# A nanobody against a cyanobacterial amino acid transport protein

The starting design was a 122-residue nanobody (VHH) that sat with all three CDR loops and part of its framework against the target, the arginine/lysine/histidine/glutamine transport system substrate-binding and permease protein from Cyanobacteriota.

Target sequence: MIMLNLTRSAFLRSALLGLCTAGLLTACGGGGQDDNVWSVGTEPAFPPFESVGEGDELVGFDIDLMRAVAEKAGKTVEFQSLPFDGLIPALQGGSIDAAISGMTITEEREKTIDFSDPYFDAGLAIAVAEGTTDVTSLDDLEGKRIAVQIGTTGAEAAASVADAKVSTFDSAPLALQELANGNVDAVVNDAPVTLYAIATGNIPGITVVGELLTEENYGIALPQNSENLEAVNTGLAAIKADGTYDALYEKWFGTAPLAQ

Starting nanobody: ELQLVESGGGLVQAGGSLTVSCAASGFRINFYVMGWSRQAPGKERELVAGIDYLGGTYYADTVKGRFTISRDNAKNTLYLQMNSLKPEDTAMYYCARSRDLNGSPFGDFGYWGQGTQVTVSG

Numbering is sequential along each chain and follows no antibody scheme. All structures and outcomes here were computed, and none was tested experimentally.

In CDR1, R28 formed a salt bridge with target D121, while F31 lay against a patch including target A122, P192 and L212. In CDR2, Y53 and L54 met a target helix at L195 and A199. CDR3 followed the target from T207 to L212, and framework residues touched its C-terminal region.

## CDR3 and the neighbouring tyrosines

Round 1 tested L101Y in CDR3. The leucine rested against target V208, E211 and L212 and shared a backbone hydrogen bond with G210. For binding to the target, L101Y was predicted to be harmful, and the starting design remained the baseline, the best design so far. The mutant could not be placed with confidence, possibly because the ring was too bulky for the site.

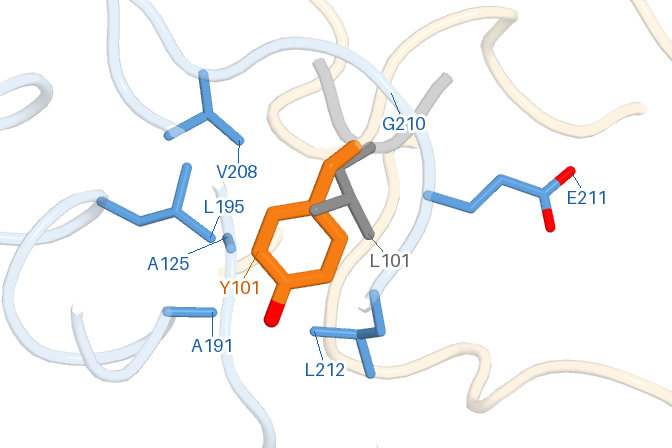
L101Y, with the old side chain in gray, the new one in orange and target residues, including V208, E211 and L212, in blue. Throughout, dashed lines are the polar contacts of just the one model drawn; the text follows the consensus of the predictions, so the two can differ.

Round 2 made Y53F in CDR2, where the tyrosine touched target L195. The change greatly helped predicted binding and entered the baseline. F53 contacted target P192 and F253 as well as L195, and binder R28 gained hydrogen bonds to target N217 and the backbones of A122 and E216. Losing the hydroxyl probably let the ring settle into a nonpolar patch without burying a polar group.

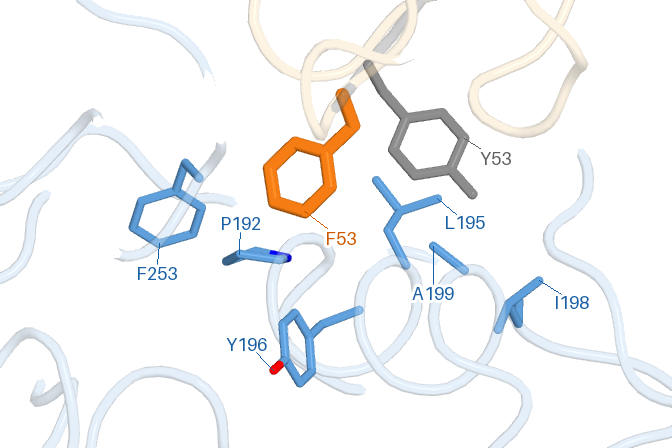
Y53F beside target P192, L195, Y196 and F253.

Round 3 tried L101W, again replacing the leucine that met target V208, E211 and L212. As far as modelled binding went, the mutation was severely detrimental and was discarded. No reliable pose emerged. Together with L101Y, this suggested that the site had little room for a large aromatic group.

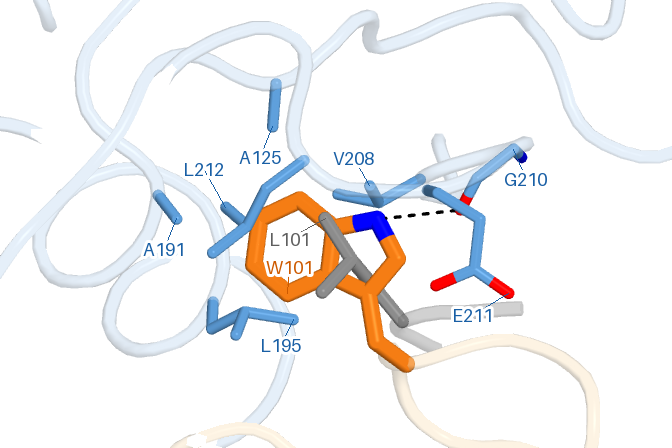
L101W beside target V208, G210, E211 and L212.

Round 4 introduced Y32S in CDR1, where the tyrosine hydrogen-bonded to the backbone of target L212. For predicted binding, Y32S was very harmful, so the tyrosine stayed. The mutant's placement was too uncertain to interpret, but serine may have been too short to reach the same partner.

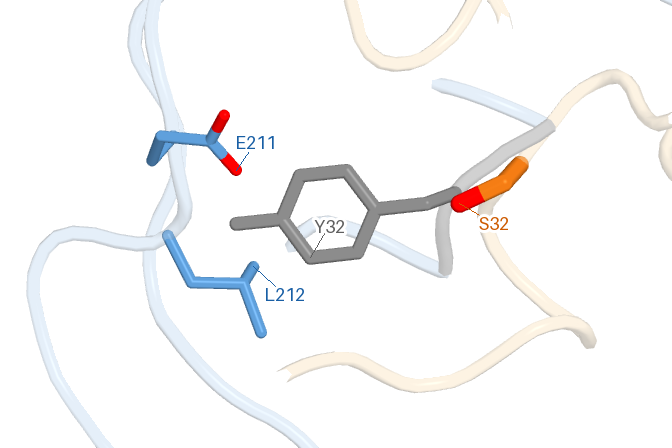
Y32S near target E211 and L212.

## The loop margins

Round 5 combined D52K+D100N+F106L. D100 in CDR3 touched target G210, whereas D52 in CDR2 and F106 in CDR3 had no lasting target contact. The combination strongly helped computed binding, and all three mutations were carried forward.

N100 still touched target G210, and K52 and L106 found no stable partners. Binder R28 switched its salt bridge from target D121 to E215, and binder L54 lost contact with target A199. Replacing two acidic residues may have reduced repulsion from this acidic target, but no single mutation could be credited.

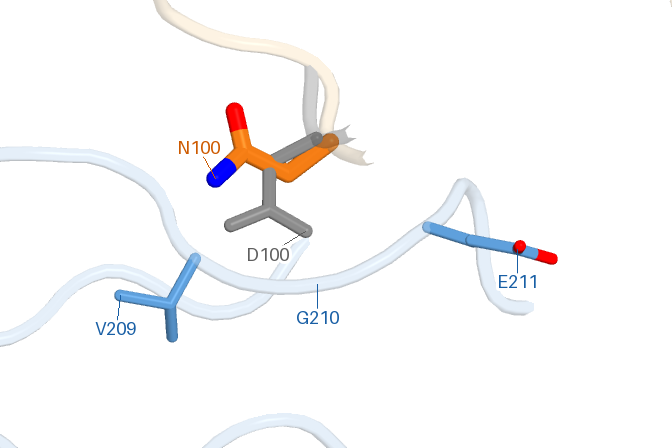
D100N beside target V209, G210 and E211.

Round 6 applied P105G to a CDR3 proline that had no persistent contact with the target. In terms of predicted binding, it was detrimental and was dropped. G105 also found no partner, but the nanobody shifted. Despite new contacts elsewhere, binder R28 lost its packing against target D121 and E215 and its hydrogen bond to A122. The rigid proline may have held the loop in a useful shape.

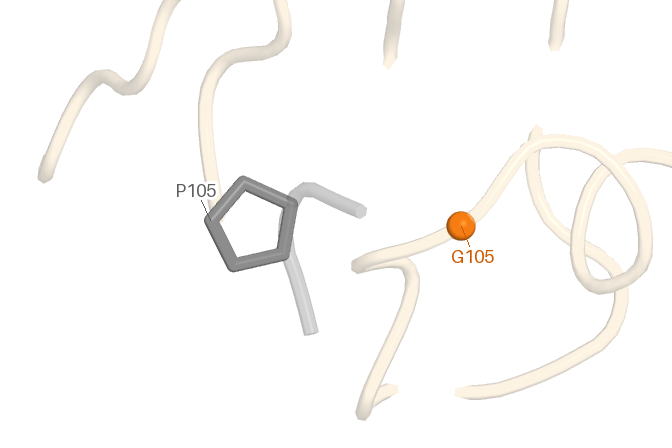
P105G, with the old binder laid onto the new pose and no target residue near enough to draw.

Round 7 brought I29F+N30M+Y58F. N30 hydrogen-bonded to the backbone of target D121, while its CDR1 neighbour I29 and Y58 in CDR2 made no consistent contact. For binding to the target, the set was predicted to be beneficial and became the baseline.

In a shifted pose, M30 lay against target F120 and F253, while F29 and F58 remained unengaged. Binder F53 traded target P192 and F253 for Y196, and framework N73 hydrogen-bonded to the backbone of target F253. Flexible, nonpolar methionine plausibly suited the two aromatic rings, although its effect was not isolated.

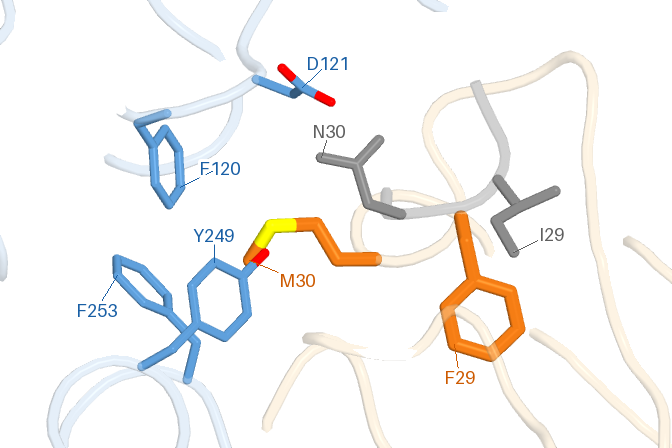
N30M and I29F near target F120, D121, Y249 and F253.

## The charged contacts and the rim

Round 8 tested R28T+N100G+L101V. R28 held a polar network with target A122, E215, E216 and N217, N100 touched target G210, and L101 met target V208, E211 and L212. The change hurt modelled binding and was rejected. T28 reached only target D121, and G100 merely grazed target G210 and E211. V101 kept the leucine's contacts and added target L195. Loss of the arginine network was a likely cause, though the other mutations may have contributed.

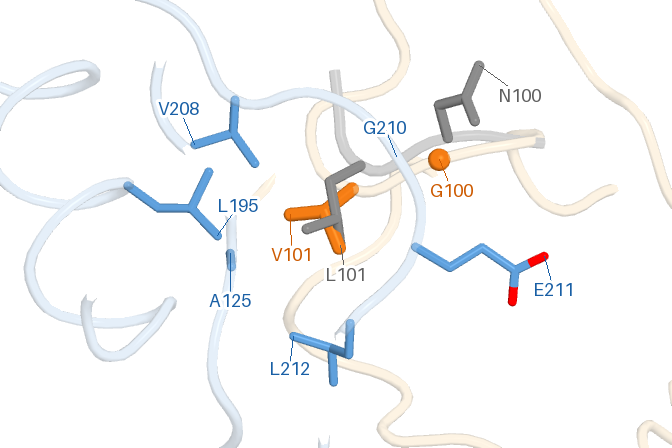
L101V and N100G beside target L195, V208, G210 and L212.

Round 9 made G55T at a CDR2 glycine with no regular target partner. As far as predicted binding went, it was neutral, and the baseline stood. T55 formed no lasting contact either, suggesting room for a small side chain but little to gain.

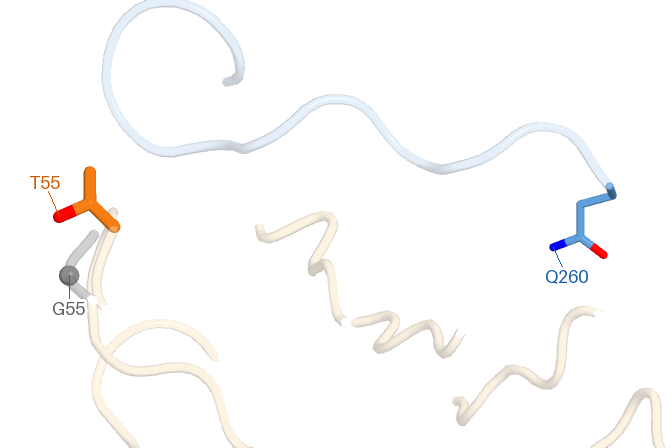
G55T near target Q260.

Round 10 tried R97K in CDR3, where the arginine formed a salt bridge with target E211. For computed binding, the mutation was inconsequential and was not kept. K97 did not maintain the bridge, and framework D72 came near the like-charged target E250. The bridge apparently contributed little, as is common for ion pairs exposed to water.

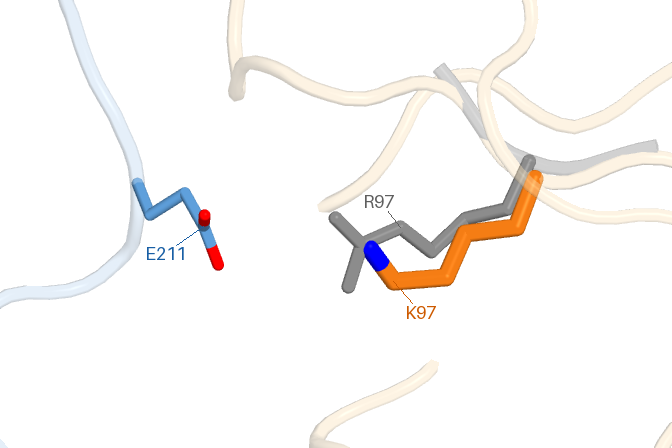
R97K near target E211.

Round 11 used N100D to restore the original aspartate at the position touching target G210. The change was neutral for predicted binding, so N100 stayed. D100 kept that contact, although binder F31 lost its contact with target D121. This hinted that the gain in round 5 owed more to D52K or F106L, though the baseline had since changed.

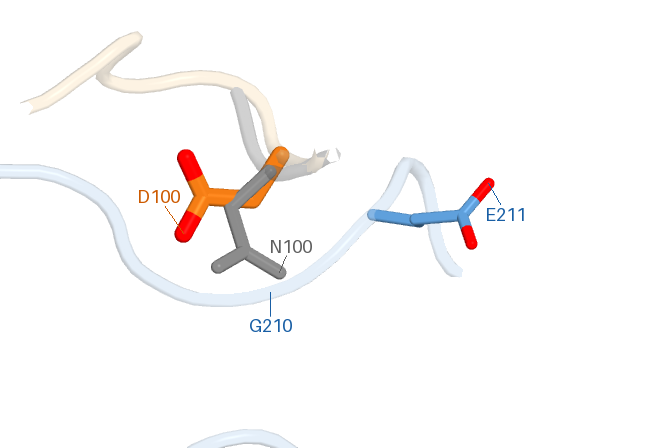
N100D beside target G210 and E211.

Round 12 introduced G56I at another CDR2 glycine lacking a stable contact. In terms of modelled binding, it was neutral and was set aside. I56 reached target A199, but this small hydrophobic contact seemed to offer no net benefit.

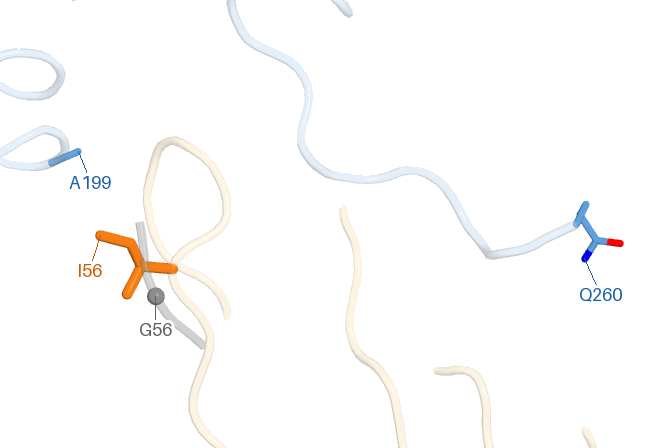
G56I near target A199 and Q260.

## The CDR1 face and its surroundings

Round 13 combined F31W+L54F+R97L. F31 lay against target D121, A122, A191, P192, L195 and L212. L54 met target Y196, A199 and F253, and R97 paired with target E211. For binding to the target, the trio was predicted to be very harmful and was discarded.

W31 gained target F120 and a hydrogen bond to the D121 backbone but lost A122 and A191. F54 added target L195, L97 lost the salt bridge, and binder F53 left target L195 and Y196. The larger rings may have crowded a closely fitted surface, but their effects could not be separated from that of R97L.

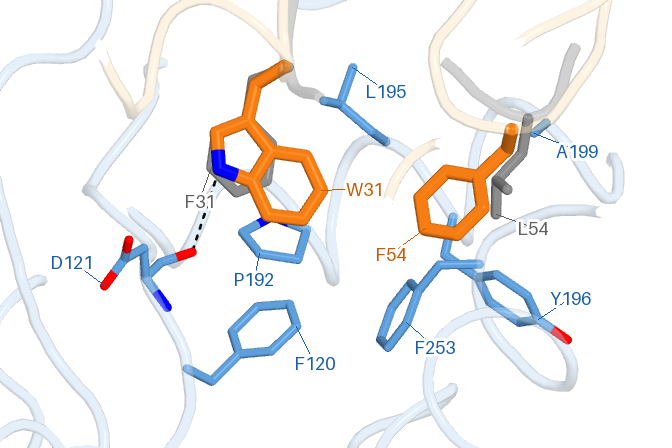
F31W and L54F among target F120, D121, P192, L195, Y196 and F253.

Round 14 tested R28K. The arginine formed a salt bridge with target E215 and hydrogen bonds with A122, E216 and N217. The change hurt predicted binding, and arginine was retained. K28 lay against the same surface and paired with target D121 instead, but the hydrogen bonds vanished. Positive charge alone seemed insufficient: arginine's guanidinium group can donate hydrogen bonds across a span that neither lysine nor threonine matches.

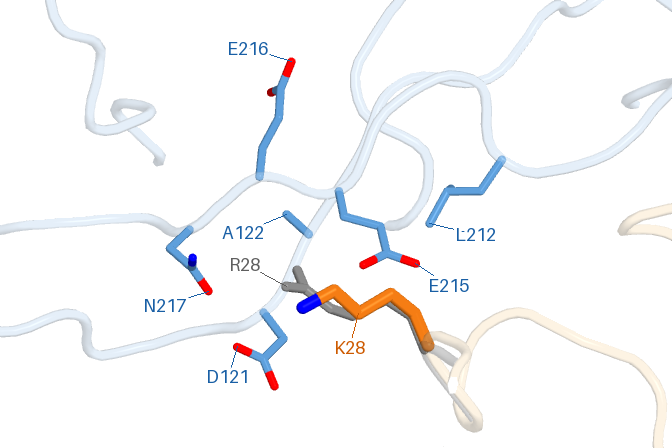
R28K among target D121, A122, E215, E216 and N217.

Round 15 made T57N in CDR2, where the threonine had no sustained target contact. As far as computed binding went, it was neutral, leaving the baseline unchanged. N57 was equally unengaged, which probably explained why exchanging these small polar residues mattered little.

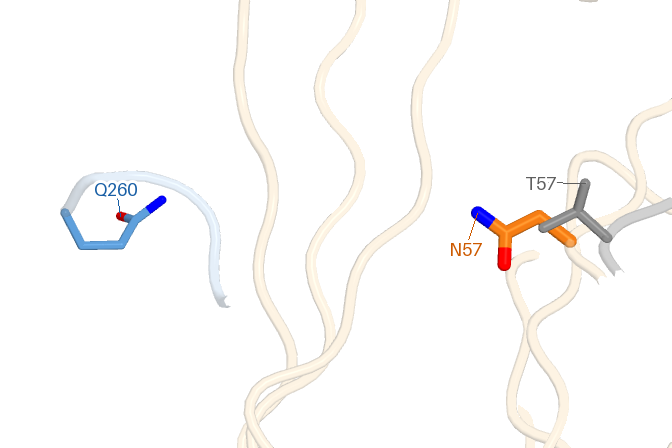
T57N near target Q260.

Round 16 joined F31W+N100Y+N102L. F31 occupied the patch around target A122 and P192, N100 touched target G210, and N102 lay against target V208 and hydrogen-bonded to its backbone. For predicted binding, the combination was very harmful and was rejected.

W31 contacted only target F120, P192 and L195, and Y100 still touched target G210. L102 met target L195, T207 and V208 but lost the hydrogen bond. Both sets containing F31W fared badly, which cast suspicion on tryptophan, although it was never tested alone.

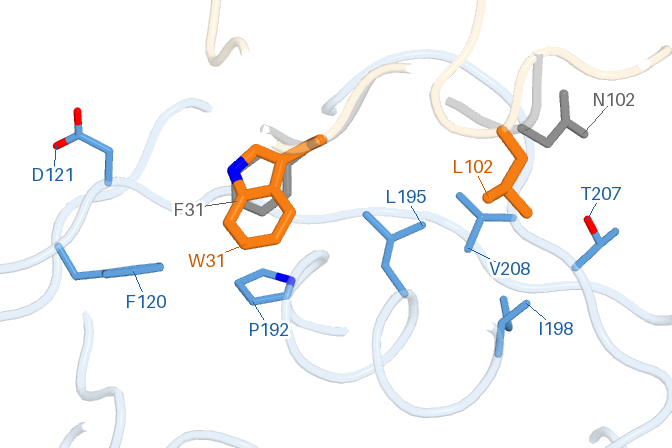
F31W and N102L near target F120, P192, L195, T207 and V208.

## The whole interface

The best design was the baseline from round 7, carrying I29F+N30M+D52K+Y53F+Y58F+D100N+F106L. It was predicted to bind far better than the starting design, with a confidently modelled interface.

Final nanobody: ELQLVESGGGLVQAGGSLTVSCAASGFRFMFYVMGWSRQAPGKERELVAGIKFLGGTFYADTVKGRFTISRDNAKNTLYLQMNSLKPEDTAMYYCARSRNLNGSPLGDFGYWGQGTQVTVSG

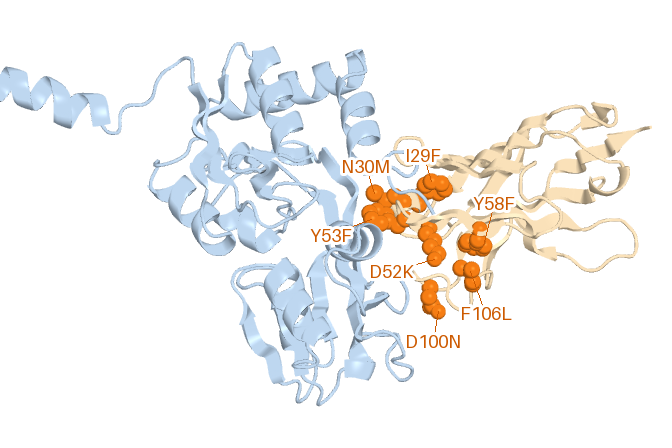
The final complex, with the target in pale blue, the binder in pale orange and side chains that differ from the start as orange spheres.

The predictions favored a closely fitted hydrophobic centre. Binder F31 covered target A122, A191, P192 and L212, while binder F53 and L54 lined the target helix from L195 to A199, with phenylalanine much preferred to tyrosine at 53. Binder M30 extended this surface to target F120 and F253, and the aliphatic L101 fitted against target V208 and L212.

Around that centre, they favored hydrogen bonds to the target backbone, from arginine at binder position 28, tyrosine at 32 and possibly asparagine at 102. Proline at 105 was preferred to glycine, and less negative charge may have helped. Single mutations at 55, 56, 57, 97 and 100 made little difference. The predictions argued against large aromatic residues at 101, shorter side chains at 28 or 32 and, less certainly, tryptophan at 31.